# Nanobody variants against a Haloarcula DUF7344 domain-containing protein

Target, the DUF7344 domain-containing protein from Haloarcula: MDQHEQPAETSGLPSERLDTLLRALAAEPRRIIYIYLAEHDSATVTELTDVVVGWVKARGRDADACNWDDTRTALHHRHLPVLDDAGIVTYDADQQTATLASLPPSTIEILATITDLDRAEADHEH

Starting nanobody, numbered sequentially rather than by an antibody scheme: EVQLVESGGGLVQPGGSLRLSCAASGFTISDNPNSWVRQAPGKGLEWIGKIEDDGDTSYNPSLKSLVTISRDNSKNTLYLQMNSLRAEDTATYYCATAIPNRGGSHDMYWGQGTTVTVSS

Predicted starting complex, target first:
């Protein structure tokens, strides 16, 4: 168990909380969802499915169609619940709507840093 | 073969209006949900909206007052009407459609995009 007390903001992020955030963003669809919600605040699962499929196609240069239903199913049953459990989003499964959570400043800094690295690697081929 | 071809992009002055077209072939546009998305230079994708096969529409709330999605079934064509254009509306605009496959699910197909530049 050993949940850390919420330390003062000046103390930095406890290692277990950092591990939780890094695990939550270890998958590209979850990073895309975070990036999108950081700009748009909320979105339905249908909207996020379109965005995730489009992002993969635009960055991956795949010629084949992405399976929309598999992506939607993964978002609804796995990715959004994972982000909810990590406290990054609030997922209303009944309305199938995800909203950016109210996040501490230290968490926002970590997520912004992860976003920057992901965007740099996506810029073009190496 | 399934194809989506966007057209109608170009240079437009701020405050102007533009209608983009997405001509579909190889499937019937009205039998499937259709979406518009855009990507501004250096930014991620932004969802604009979707029209369902029953005609029901939904829009990105930040764009809802500026855009309208429609289709002309006789021309097998999807449209995006944009009004009151601003510099931040400069982007490549894509249409997309989820189409049934043999496995009982849907594959999503995309057009090549058409570029809109809003500049004086």

All structures and effects were computed, and none was measured by experiment.

## Round 1: tyrosine in place of Met108

Tyrosine at this CDR3 position was predicted to compromise binding. Met108 had packed against target Asp50, Val53 and Trp68, with a backbone hydrogen bond to Cys66. The variant had no reliable pose, perhaps because a rigid ring fitted poorly where a flexible chain had lain.

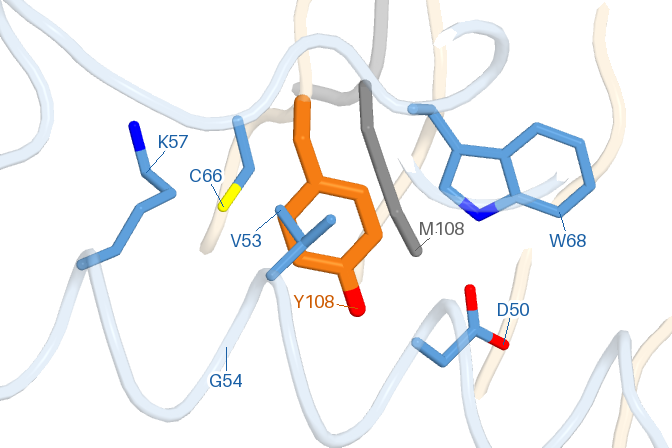
Tyrosine (orange) in place of Met108 (gray), with target Asp50, Val53, Cys66 and Trp68 (blue). Only one of the repeated predictions is pictured each time, with dashes for its possible hydrogen bonds; the discussion ignores those that don't recur across predictions.

## Round 2: histidine in place of Lys50, arginine in place of Ser105

The computed verdict on this pair was strongly destabilizing for binding. Lys50 in CDR2 had formed a salt bridge with target Asp50, and Ser105 in CDR3 a hydrogen bond with target Asn67. Losing the bridge was a plausible cause, but no dependable pose emerged and neither mutation was isolated.

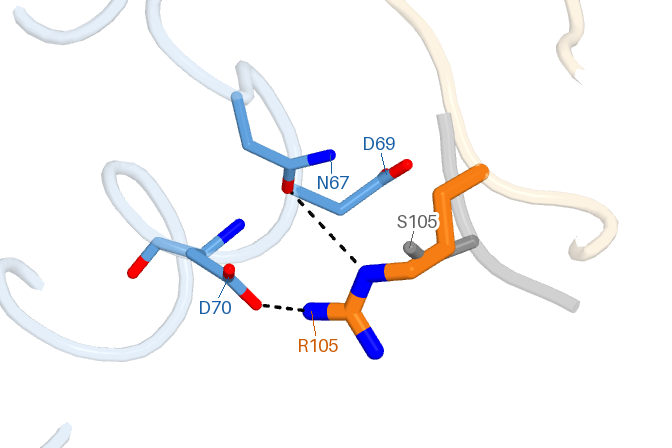
Arginine in place of Ser105, with target Asn67, Asp69 and Asp70.

## Round 3: alanine in place of Asp107

The expected effect of alanine on affinity was detrimental. Asp107 in CDR3 had only rested against target Ala65, a contact that did little to explain why the variant could not be placed reliably.

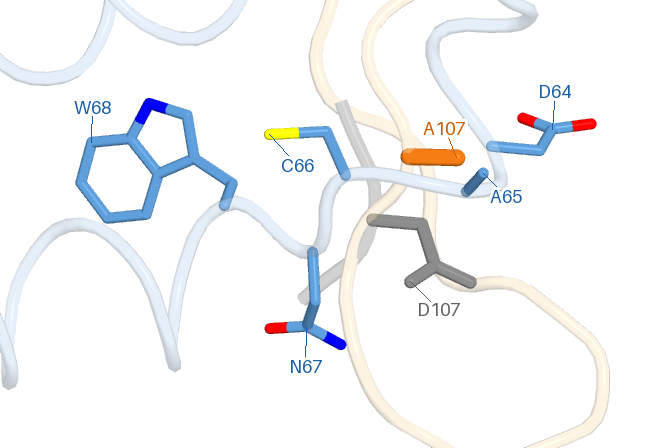
Alanine in place of Asp107, with target Ala65, Cys66 and Asn67.

## Round 4: lysine in place of Ser35, aspartate in place of Ser105

With both mutations, predicted binding was about unchanged, and the starting design remained the incumbent. In CDR1, Lys35 replaced serine's hydrogen bond to target Asp50 with a salt bridge, but binder Lys50 lost its own bridge to that residue. Asp105 kept the hydrogen bond to target Asn67 while bringing negative charge near Asp69 and Asp70. Gains and costs may have cancelled.

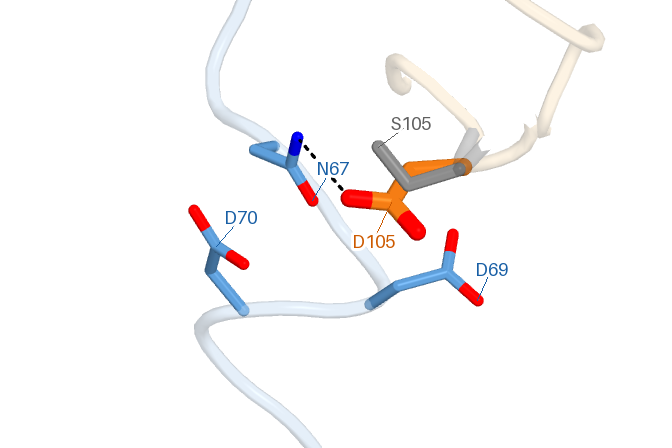
Aspartate in place of Ser105, with target Asn67, Asp69 and Asp70.

## Round 5: isoleucine in place of Met108

Compared with the incumbent, isoleucine was predicted to reduce affinity sharply. Hydrophobicity alone did not appear to satisfy the site around target Val53 and Trp68. Branching near the backbone might have disturbed the hydrogen bond to target Cys66, though there was no trustworthy pose to check.

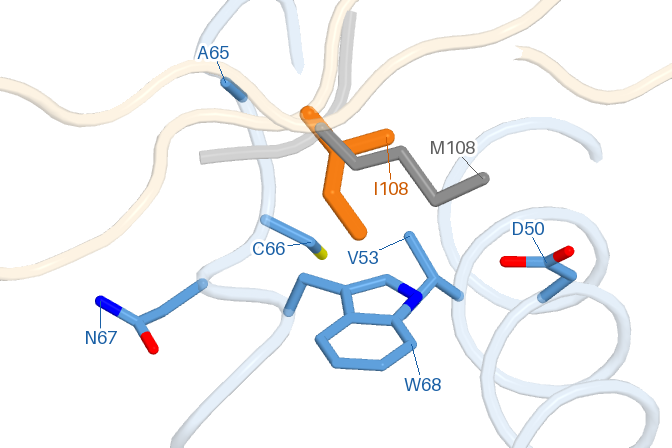
Isoleucine in place of Met108, laid onto the incumbent's pose, with target Val53, Cys66 and Trp68.

## Round 6: aspartate in place of Met108

In the models, aspartate appeared to compromise binding severely. Its placement was uncertain, but a carboxylate in methionine's site would probably be repelled by target Asp50 and poorly solvated beside Val53 and Trp68.

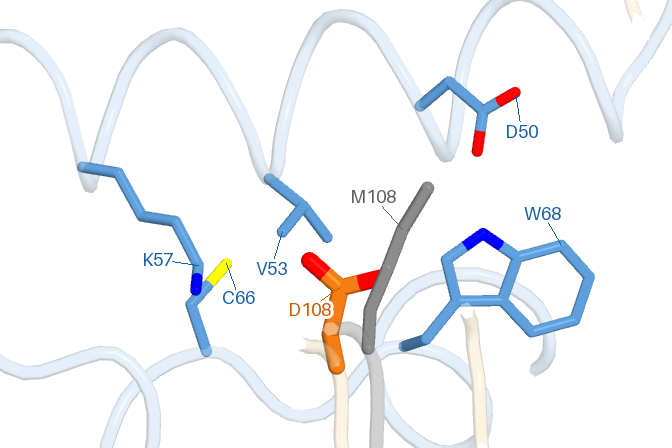
Aspartate in place of Met108, with target Asp50, Val53 and Trp68.

## Round 7: aspartate in place of His106

This CDR3 mutation was computed to be strongly destabilizing for binding. His106 had hydrogen-bonded to target Trp68 and Asp69 through its backbone, and to Asp69 through its side chain. The variant found no convincing pose, plausibly because two carboxylates would have faced each other.

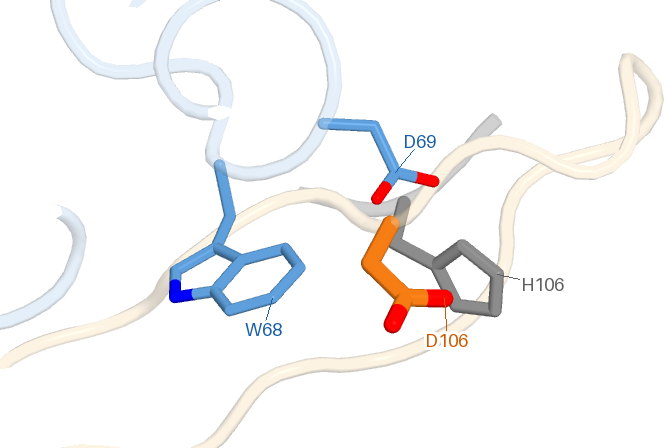
Aspartate in place of His106, with target Trp68 and Asp69.

## Round 8: tyrosine in place of Ser105

Tyrosine's predicted effect on affinity was detrimental. Ser105 had hydrogen-bonded to target Asn67 and lain against Asp69. Tyrosine carries its hydroxyl beyond a bulky ring, possibly too far out for that bond, although the new contacts were unresolved.

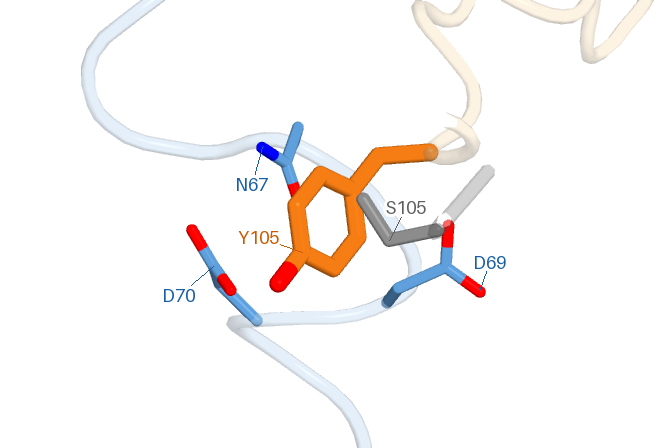
Tyrosine in place of Ser105, with target Asn67, Asp69 and Asp70.

## Round 9: phenylalanine in place of Asp107

Phenylalanine left modelled binding about unchanged, and the incumbent stayed. Where aspartate had packed against target Ala65, phenylalanine only grazed Ala65 and Cys66, and binder Ser105 lost its packing against target Asp69. The ring apparently found little surface to bury.

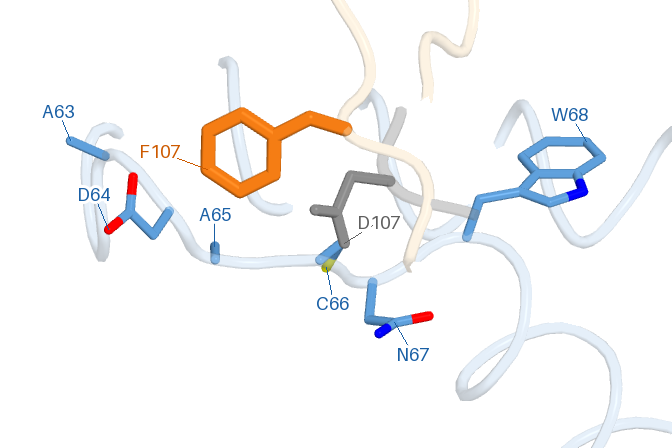
Phenylalanine in place of Asp107, with target Ala65, Cys66 and Asn67.

## Round 10: threonine in place of Asp107

Threonine was predicted to reduce affinity relative to the incumbent. No reliable pose emerged, and the original contact with target Ala65 did not explain why threonine and alanine fared worse while phenylalanine was tolerated.

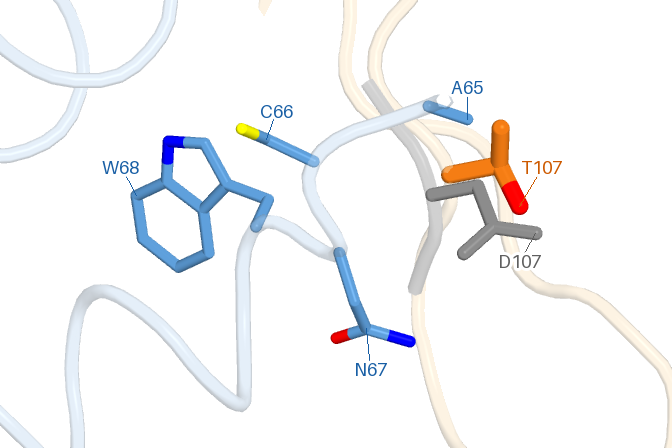
Threonine in place of Asp107, with target Ala65, Cys66 and Asn67.

## Round 11: histidine in place of Ser105

Histidine appeared to compromise binding in the prediction. Like tyrosine, it left the pose uncertain, suggesting that rings suited the space beside target Asn67 and Asp69 less well than compact serine.

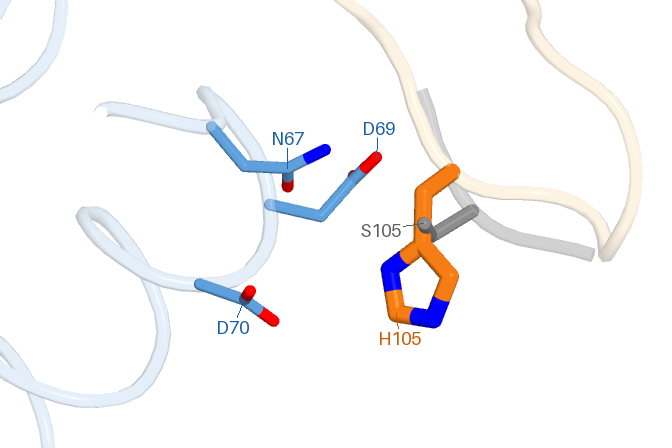
Histidine in place of Ser105, with target Asn67, Asp69 and Asp70.

## Round 12: leucine in place of His106

The computed verdict on leucine was stabilizing for binding, and this variant became the incumbent. Histidine's side-chain hydrogen bond to target Asp69 disappeared, as did the packing of binder Ser105 against that residue. Leu106, however, added packing against target Trp68, and its backbone now bonded to Asn67 as well as Trp68 and Asp69. Better backbone pairing and nonpolar contact may have outweighed the losses.

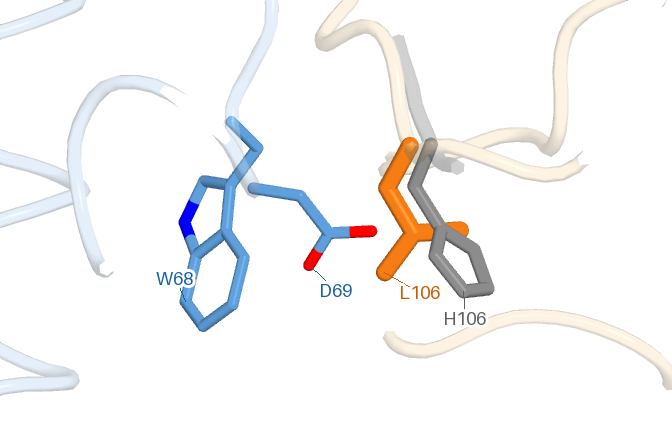
Leucine in place of His106, with target Trp68 and Asp69.

## Round 13: phenylalanine in place of Lys50

The expected effect of phenylalanine on affinity was severely detrimental. Lys50 had packed against target Thr46 and paired with the charge of Asp50. No credible pose remained, probably in part because a neutral ring could not supply that salt bridge.

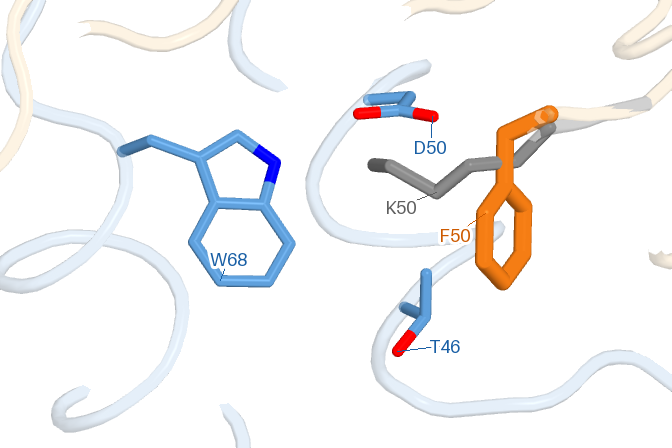
Phenylalanine in place of Lys50, laid onto the incumbent's pose, with target Thr46, Asp50 and Trp68.

## Round 14: isoleucine in place of Lys50, glutamate in place of Asp107

Together these mutations greatly weakened predicted binding. Isoleucine could not form the salt bridge to target Asp50, while glutamate lengthened a side chain that, in the incumbent, touched target Ala65 and hydrogen-bonded to Asn67. The pose was unresolved and either could have contributed, though round 13 cast suspicion on the missing lysine.

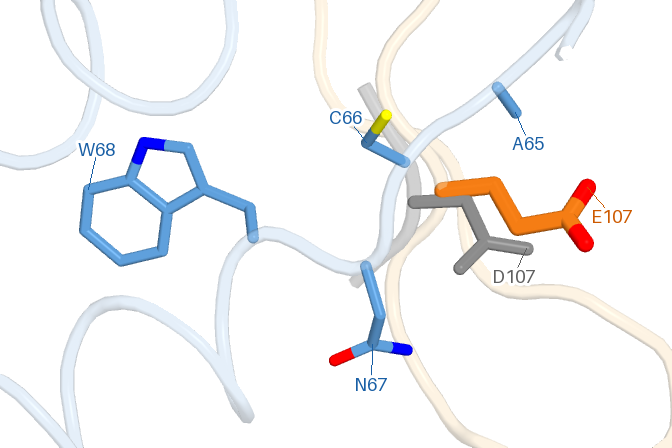
Glutamate in place of Asp107, laid onto the incumbent's pose, with target Ala65 and Asn67.

## Round 15: isoleucine in place of Thr57

Isoleucine at this CDR2 position was predicted to enhance affinity, and it joined Leu106 in the incumbent. Neither threonine nor isoleucine touched the target consistently, so the contacts did not explain the gain.

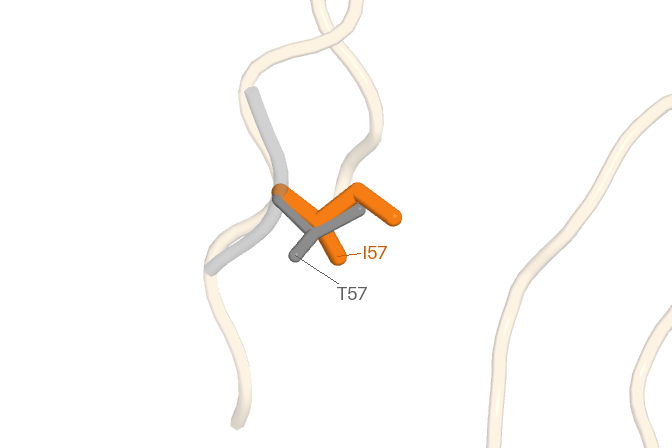
Isoleucine in place of Thr57, with no target residue near enough to draw.

## Round 16: glutamine in place of Leu106, serine in place of Met108

In the models, this pair appeared to boost binding, and both mutations were kept. Gln106 retained leucine's backbone bonds and traded packing against target Trp68 for a side-chain hydrogen bond to Asp69. Ser108 gave up methionine's contacts with target Asp50 and Val53, still touched Trp68, and restored the backbone bond to Cys66 that the incumbent had lacked. Binder Ala98 also gained contact with target Trp68. A small residue at 108 may have let the loop settle, but neither mutation could be credited alone.

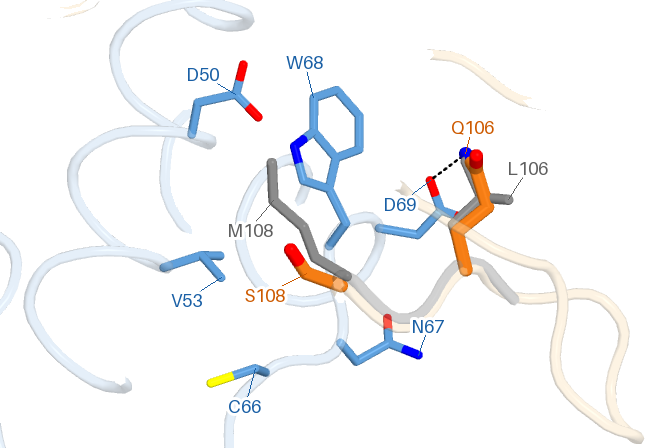
Glutamine in place of Leu106 and serine in place of Met108, with target Asp50, Val53, Cys66, Trp68 and Asp69.

## The design with Ile57, Gln106 and Ser108

The best design came from round 16. It carried these three mutations, ranked far above the start in predicted binding and had a confidently modelled interface.

Final sequence: EVQLVESGGGLVQPGGSLRLSCAASGFTISDNPNSWVRQAPGKGLEWIGKIEDDGDISYNPSLKSLVTISRDNSKNTLYLQMNSLRAEDTATYYCATAIPNRGGSQDSYWGQGTTVTVSS

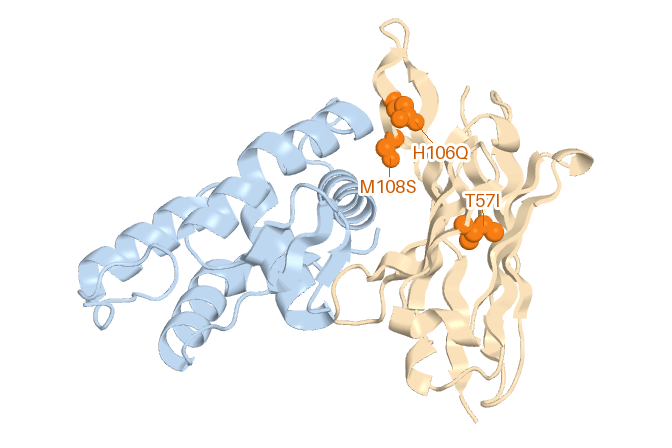
The final complex, with the target pale blue, the binder pale orange and side chains that differ from the start as orange spheres.

## What the predictions favored

At the target's helical Asp50, the predictions favored a positive charge supported by hydrogen-bond donors: binder Lys50 with Ser35 and Trp47. Framework residues, never varied, extended the interface, including Leu45 and Trp110 against target Gly54, and Lys43 in a salt bridge with target Glu39.

Along target Cys66 to Asp69, they favored a CDR3 that paired through its backbone. The preferred side chains were compact serine at 105 and aspartate at 107, both bonding to target Asn67, and uncharged leucine or glutamine at 106. Position 108 accepted flexible methionine or, in the best design, small serine alongside Gln106. Isoleucine was favored at 57 without a steady contact.

The predictions argued against removing Lys50, placing aspartate at 106 or 108, or using rings at 105, alanine or threonine at 107, and tyrosine or isoleucine at 108.